Engineer: The target is a CHAD domain-containing protein from an Actinomycetota bacterium.

Target sequence: MSGLRLDTPSPAWHRARIKAKRARYAVEAVSPIFGPAAAAFGRALADVTEVLGSHQDTYIAQHLLLELSEKSDGPTAFMLGRLYAYEVDREMDYRDEFVKLWPKVRKAAKHSGLV

Starting binder: PSEYAKKSPGFTPEQRQGLKELIQKIVKSKNAEKKLKKLLEGVKKLEKLYFFILDVIEEVLASQ

The two are predicted to dock like this:
């Protein structure tokens, strides 16, 4: 399912977010029919979707900060650069969080009876 | 005879009935086609469930 690694390019991460959102929607919609294990899978998908959403927020912030810095004086651009570096660090933190969550998502999928 | 049923073993008649009721509700709602498409795209990689949903959709639409 996920081939995502820490060094996987951002477009693949953004596509994974879309797929996770759609999977979450679908599994949550049907989970009342298929019992508690399916509901647990839906919750695991919700957790991963939140992490991927936060990851995308860092990407958006980075691009906005770059755009603003191009239109700013030197001292302001330097401050924006520090904020950009913070967002890059946060991006990597969310990628690490996803990698830690993914085995739990796979386990929940296996136990759900839906695969 | 549905080819989708062959790819979706292991679900109970009660689960089938529950899914049928969900699909009937979606079919009667506004934007039914869009909702069904979104549901199927969401479970496309859950092969067993994907084909189970297709089988039930086919049954519901045939009974309209």
């Amino acid at each position: 399912m996920s081939g995502l690694r820490l060094d996987t390019p951002s477009p693949a991460w953004h596509r994974a977010r879309i797929k996770a959102k759609r999977a979450r929607y679908a599994v949550e919609a049907v989970s009342p029919i298929f019992g508690p294990a399916a509901a647990a899978f839906g919750r695991a998908l919700a957790d991963v979707t939140e992490v991927l959403g936060s990851h995308q927020d860092t990407y958006i912030a980075q691009h906005l900060l770059l755009e603003l810095s191009e239109k700013s004086d030197g001292p302001t651009a330097f401050m924006l650069g520090r904020l950009y570096a913070y967002e890059v660090d946060r991006e990597m933190d969310y990628r690490d969080e996803f990698v830690k969550l993914w085995p739990k998502v796979r386990k929940a999928a296996k136990h759900s009876g839906l695969v | 005879p549905s080819e989708y049923a062959k790819k979706s073993p292991g679900f109970t008649p009660e689960q089938r009935q529950g899914l049928k009721e969900l699909i009937q509700k979606i079919v009667k709602s506004k934007n039914a086609e869009k909702k069904l498409k979104k549901l199927l795209e969401g479970v496309k990689k859950l092969e067993k469930l994907y084909f189970f949903i297709l089988d039930v959709i086919e049954e519901v639409l045939a009974s309209q």

Analyst: All structures and binding changes here are computed predictions, not measurements.

Engineer: Trial 1 is L22I+L49Y. Binder Leu22 rests against target Val30 and Ile33, while Leu49 touches target Phe34 and Leu114 and makes a backbone hydrogen bond with the latter.

Analyst: Predicted binding is greatly reduced, with no reliable docking. Either isoleucine's branching or tyrosine's bulk might disturb this hydrophobic patch. The starting design stays the reference.

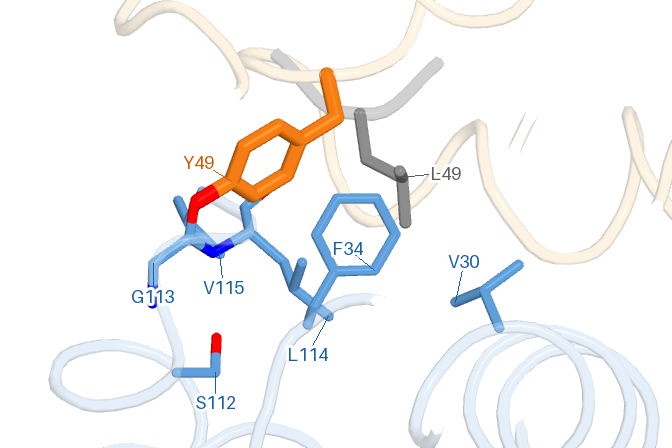
L49Y overlaid on the earlier pose near target Phe34 and Leu114, with the old side chain gray, the new orange and target residues blue. Throughout, dashed lines are the polar contacts of just the one model drawn; the discussion ignores those that don't recur across predictions.

Engineer: Trial 2 is D55E+E58I, in the binder's fourth helix. Neither original residue steadily touches the target.

Analyst: Computed binding drops sharply, and the binder's placement becomes uncertain. The contacts don't explain why.

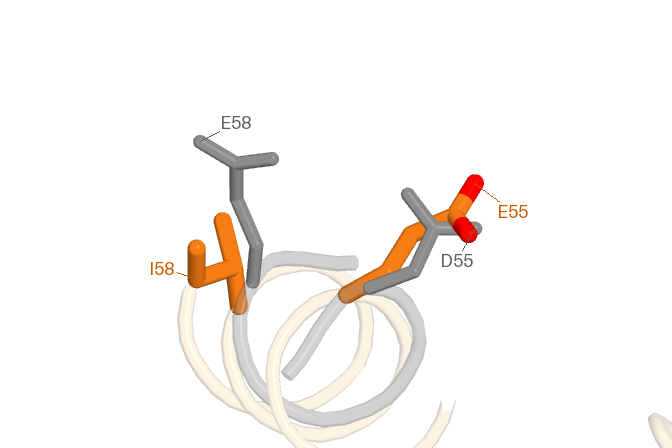
D55E+E58I, with no target residue near enough to draw.

Engineer: Trial 3 is L22F+F52S. Leu22 meets target Val30 and Ile33, and Phe52 meets target Phe34.

Analyst: Predicted binding is essentially unchanged, so the reference stays. Phe22 adds target Ala29, while Ser52 makes no lasting contact. Binder Phe11 and Leu46 gain target Leu114, but Gln15 and Leu19 lose Ile33. The gains and losses may cancel.

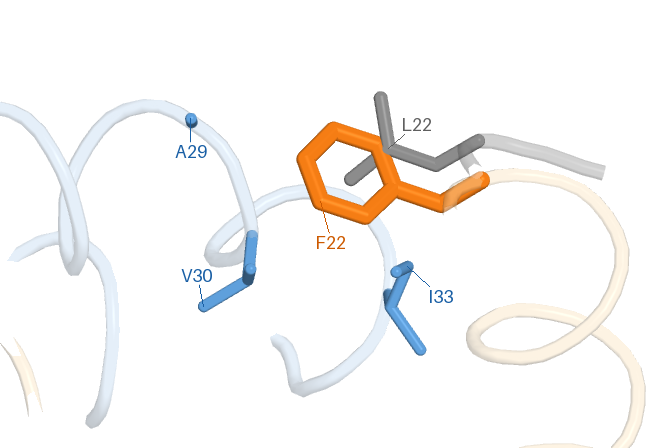
L22F beside target Ala29, Val30 and Ile33.

Engineer: Trial 4 is G18M+L49M. Gly18 grazes target Ile33, and Leu49 lies against target Phe34 and Leu114.

Analyst: The modelled interface deteriorates badly, leaving no dependable pose. Methionine could crowd the glycine's spot or fit less snugly than Leu49.

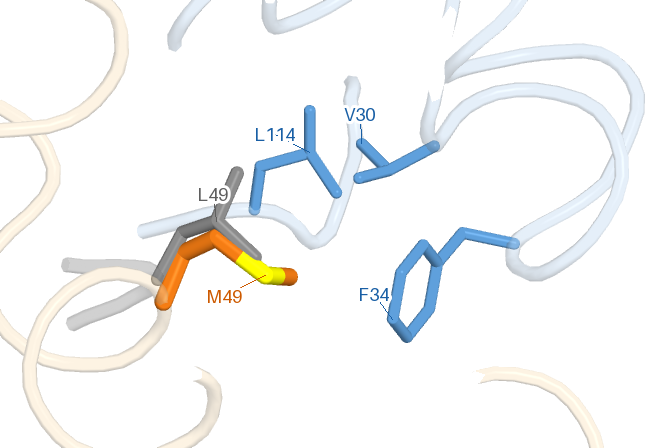
L49M beside target Val30, Phe34 and Leu114.

Engineer: Trial 5 is L19M+L39I. Leu19, in the second helix, touches target Ile33. Leu39, in the third, touches target Ala26.

Analyst: Predicted binding is improved, and this becomes the reference. Met19 spans target Val30, Ile33 and Phe34, and Ile39 covers Tyr25, Ala26 and Ala29. Flexible methionine and branched isoleucine seem to cover this largely nonpolar helix face better, though their shares can't be separated. Meanwhile, binder Leu46 loses target Phe41, and Lys48 loses Val115.

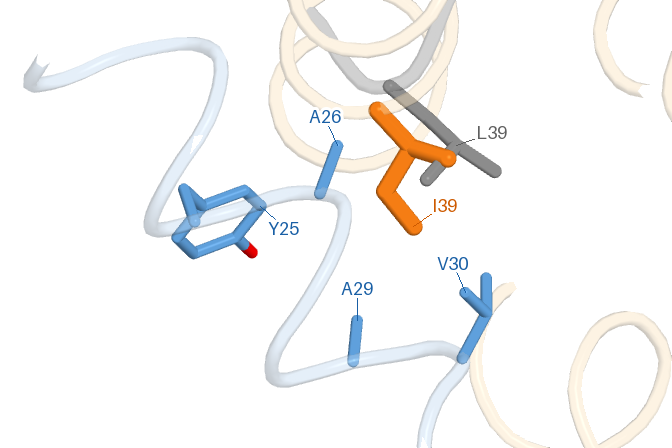
L39I beside target Tyr25, Ala26 and Ala29.

Engineer: Trial 6 is F11L+K38F. Loop residue Phe11 touches target Phe34. Lys38 lies against target Tyr25, near the similarly charged Arg22.

Analyst: Computed binding falls steeply, and no convincing complex forms. Removing charge repulsion might be expected to help, but losing Phe11's ring or Lys38's flexibility may cost more.

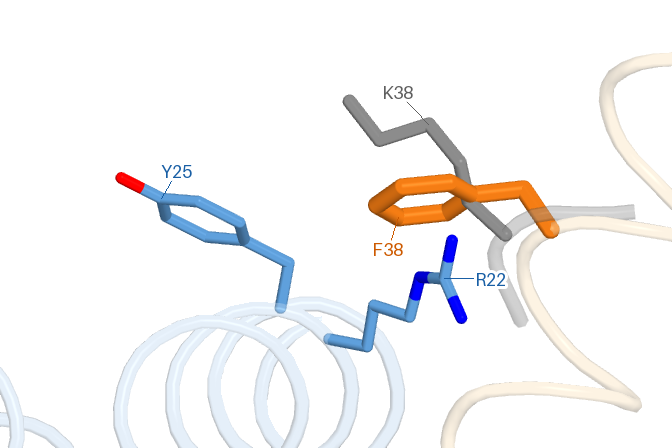
K38F beside target Arg22 and Tyr25.

Engineer: Trial 7 is F11Y+M19L. Phe11 contacts target Phe34, and Met19 contacts target Val30, Ile33 and Phe34.

Analyst: Predicted binding is reduced. Tyr11 keeps Phe34, but Leu19 reaches only Ile33. That narrower coverage is a plausible cause, although tyrosine's hydroxyl could contribute.

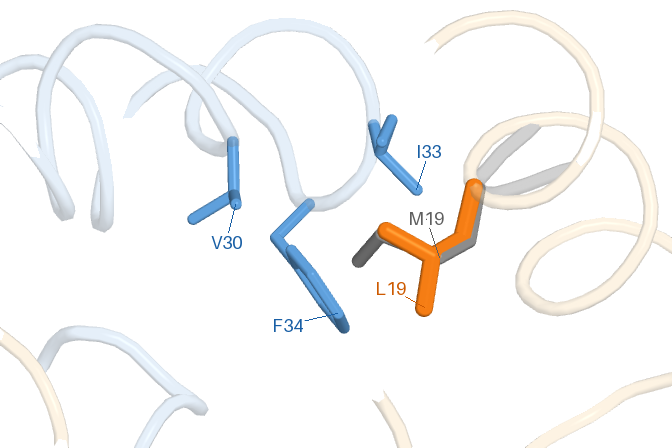
M19L beside target Val30, Ile33 and Phe34.

Engineer: Trial 8 is M19E+L46V. Met19 covers that same patch, while loop residue Leu46 only brushes target Leu114 and Val115.

Analyst: The modelled interface deteriorates severely, without a trustworthy pose. Burying glutamate's charge among hydrophobic residues is probably costly, and the shorter valine may add to the loss.

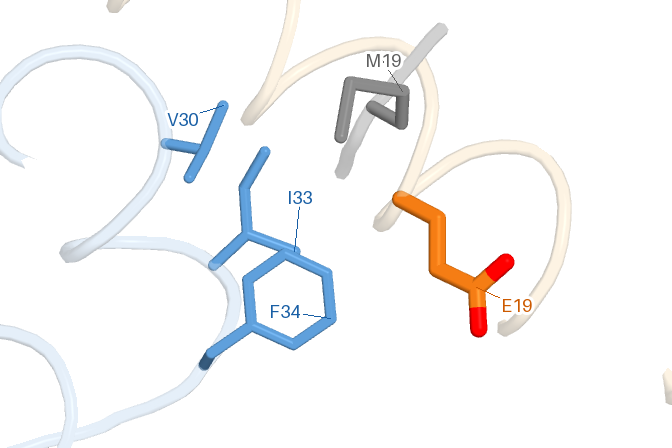
M19E overlaid on the earlier pose near target Val30, Ile33 and Phe34.

Engineer: Trial 9 is L22Y+V43I. Leu22 sits on target Val30 and Ile33, and Val43 has slight contact with target Ala26.

Analyst: Computed binding goes far down, and docking is unreliable. Trial 3 accommodates a ring at binder position 22, so I suspect tyrosine's polar hydroxyl or crowding by Ile43.

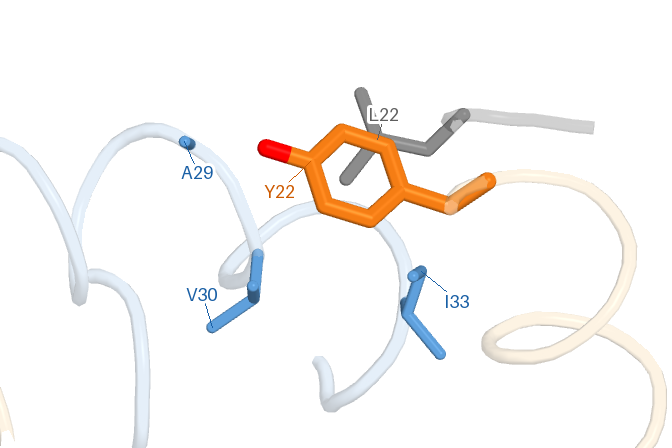
L22Y beside target Ala29, Val30 and Ile33.

Engineer: Trial 10 is L46F+F51Y. Leu46 skims target Leu114 and Val115, and Phe51 has no steady contact.

Analyst: The modelled interface improves, and both substitutions join L19M+L39I in the reference. Phe46 settles against target Phe41 and Val115, while Tyr51 stays off the interface. The larger ring probably fills a hydrophobic gap, but an indirect contribution from Tyr51 remains possible.

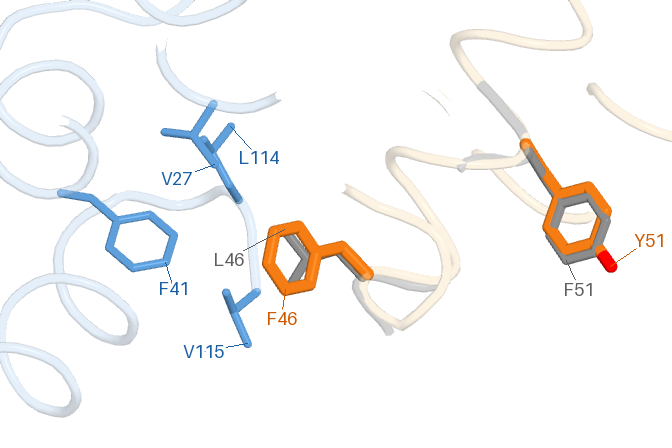
L46F+F51Y with target Phe41, Leu114 and Val115.

Engineer: Trial 11 is L22F+K38H. Leu22 touches target Val30 and Ile33, and Lys38 touches target Tyr25.

Analyst: Computed binding goes down. His38 keeps Tyr25 and Phe22 again adds Ala29, but binder Ile39 loses Ala26 and Ala29. The ring may displace Ile39, so an added contact need not be a net gain. Histidine could also be responsible.

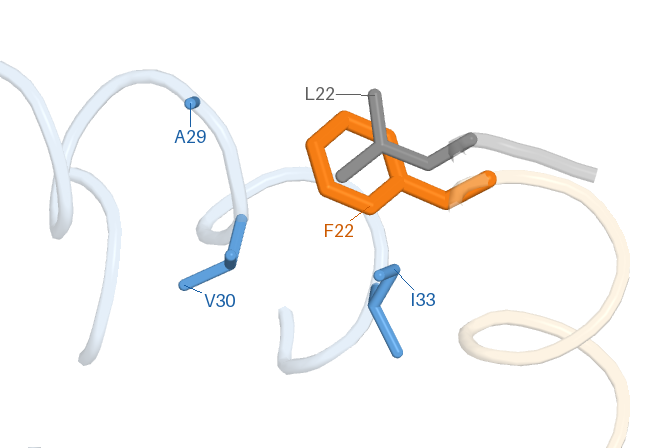
L22F with target Ala29, Val30 and Ile33.

Engineer: Trial 12 is G42A+A62E. Gly42 lightly touches target Arg22, Ala23 and Ala26. Ala62 has no regular target partner.

Analyst: Predicted binding is heavily reduced, with no settled pose. The helices may approach too closely for even a methyl group at position 42, though Glu62 can't be excluded as the cause.

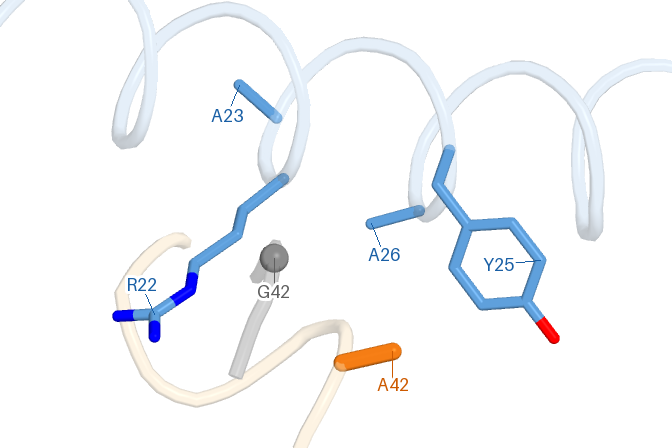
G42A beside target Arg22, Ala23 and Ala26.

Engineer: Trial 13 is I39M+G42Q. Ile39 covers target Tyr25, Ala26 and Ala29, with Gly42 just reaching the same helix.

Analyst: There is a large fall in computed binding, and the placement is unclear. Glutamine may not fit where glycine does, and methionine may lose isoleucine's compact packing.

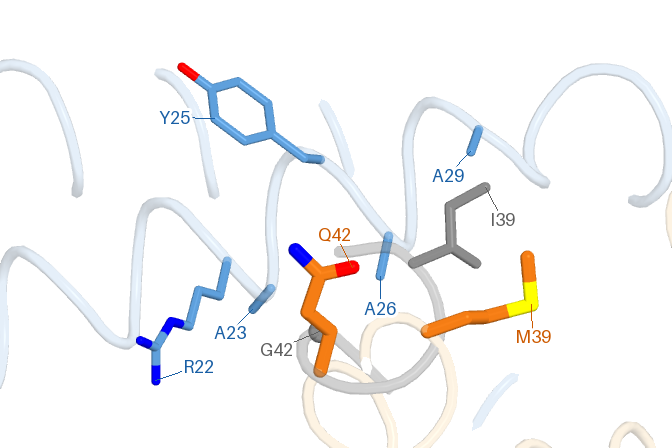
I39M+G42Q along target Arg22, Tyr25, Ala26 and Ala29.

Engineer: Trial 14 is M19L+I39L, restoring the starting leucines. Met19 touches target Val30, Ile33 and Phe34, and Ile39 touches target Tyr25, Ala26 and Ala29.

Analyst: The modelled interface deteriorates. Leu19 keeps only Ile33, and Leu39 only Ala26. This mirrors trial 5, suggesting that the pair's broader coverage still matters with Phe46 present.

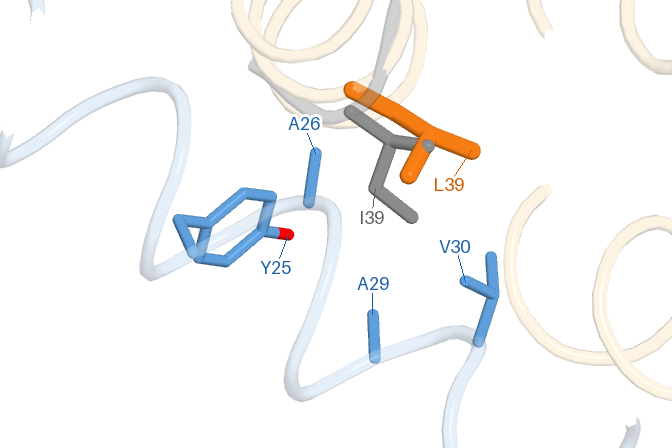
I39L beside target Tyr25, Ala26 and Ala29.

Engineer: Trial 15 is Q15N+I53K. Gln15 lies along target Ile33 and Phe34, and Ile53 grazes target Val30.

Analyst: Predicted binding is much reduced, and no credible pose emerges. Asparagine may be too short, or lysine may bring charge into nonpolar surroundings.

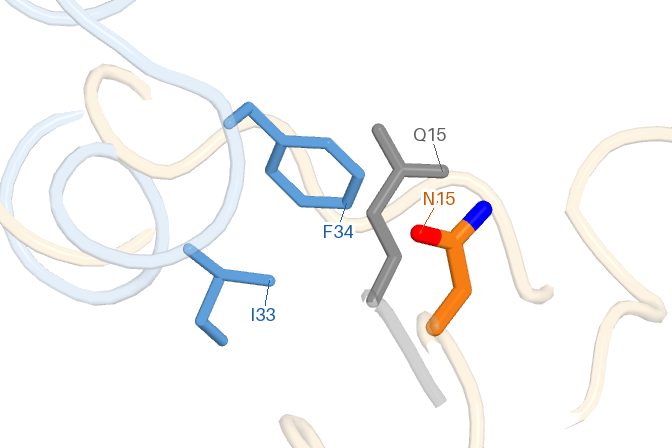
Q15N overlaid on the earlier pose near target Ile33 and Phe34.

Engineer: Trial 16 is Q15R+I53L. Again, Gln15 meets target Ile33 and Phe34, and Ile53 just reaches target Val30.

Analyst: Computed binding goes down a long way. Arg15 keeps both contacts and adds a hydrogen bond to the Phe34 backbone, while Leu53 has no steady contact. These changes hardly explain so large a loss.

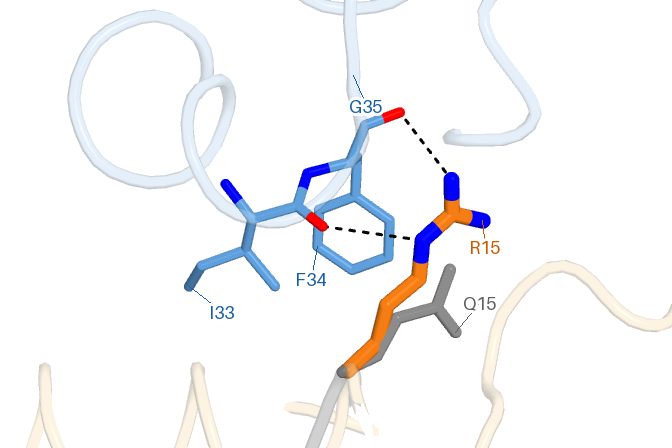
Q15R beside target Ile33, Phe34 and Gly35.

Engineer: Trial 17 is E41D+G42L. Binder Glu41 brushes target Arg22, and Gly42 brushes target Arg22, Ala23 and Ala26.

Analyst: The modelled interface deteriorates drastically, with no reliable docking. Crowding at position 42 would fit all three replacements there, although each comes with another substitution.

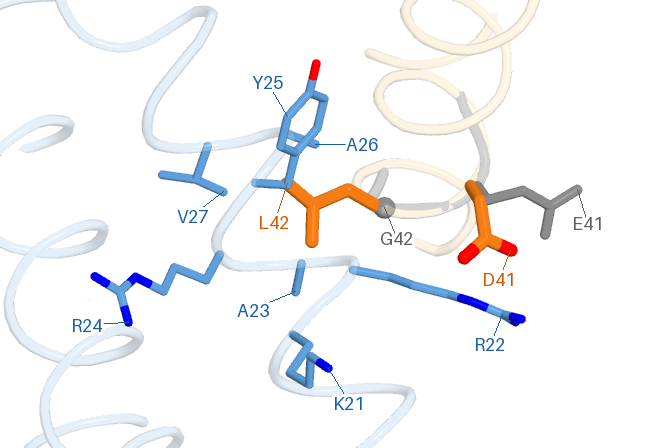
E41D+G42L overlaid on the earlier pose near target Arg22, Ala23 and Ala26.

Engineer: Which design comes out best overall?

Analyst: The one from trial 10, carrying L19M+L39I+L46F+F51Y. Its predicted binding is greatly improved over the start, and its interface is modelled with confidence.

Final binder: PSEYAKKSPGFTPEQRQGMKELIQKIVKSKNAEKKLKKILEGVKKFEKLYYFILDVIEEVLASQ

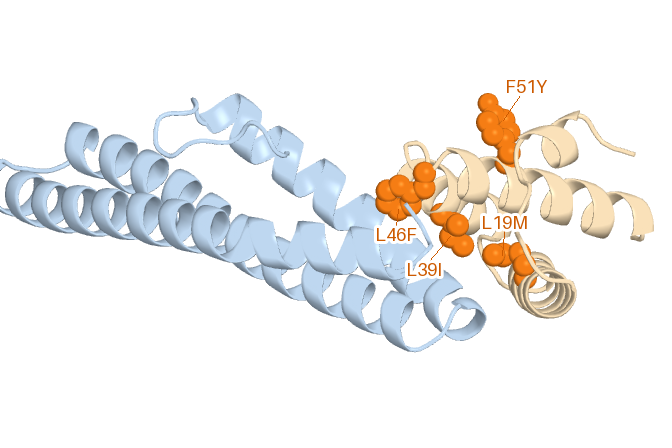
The final complex, with the target pale blue, the binder pale orange and side chains that differ from the start as orange spheres.

Engineer: What does this target want from a binder?

Analyst: The predictions favor broad, mostly hydrophobic coverage of the target's surface from Tyr25 to Phe34. On the binder, that means flexible Met19 across Val30, Ile33 and Phe34, with Leu22 alongside, and branched Ile39 over Tyr25, Ala26 and Ala29. Binder Phe11, Leu49 and Phe52 gather around target Phe34, with Leu49 also reaching Leu114. An aromatic ring at binder position 46 suits target Phe41 and Val115. Long polar side chains complete the interface, with binder Gln15 along Ile33 and Phe34, and Lys38 against Tyr25.

The predictions argue against any residue larger than glycine at binder position 42, charge or a return to leucine at 19, and replacing Gln15, Leu49 or Ile53. Extra bulk at 22 shows no net benefit. All substitutions come in pairs, so advice on any single position remains an inference.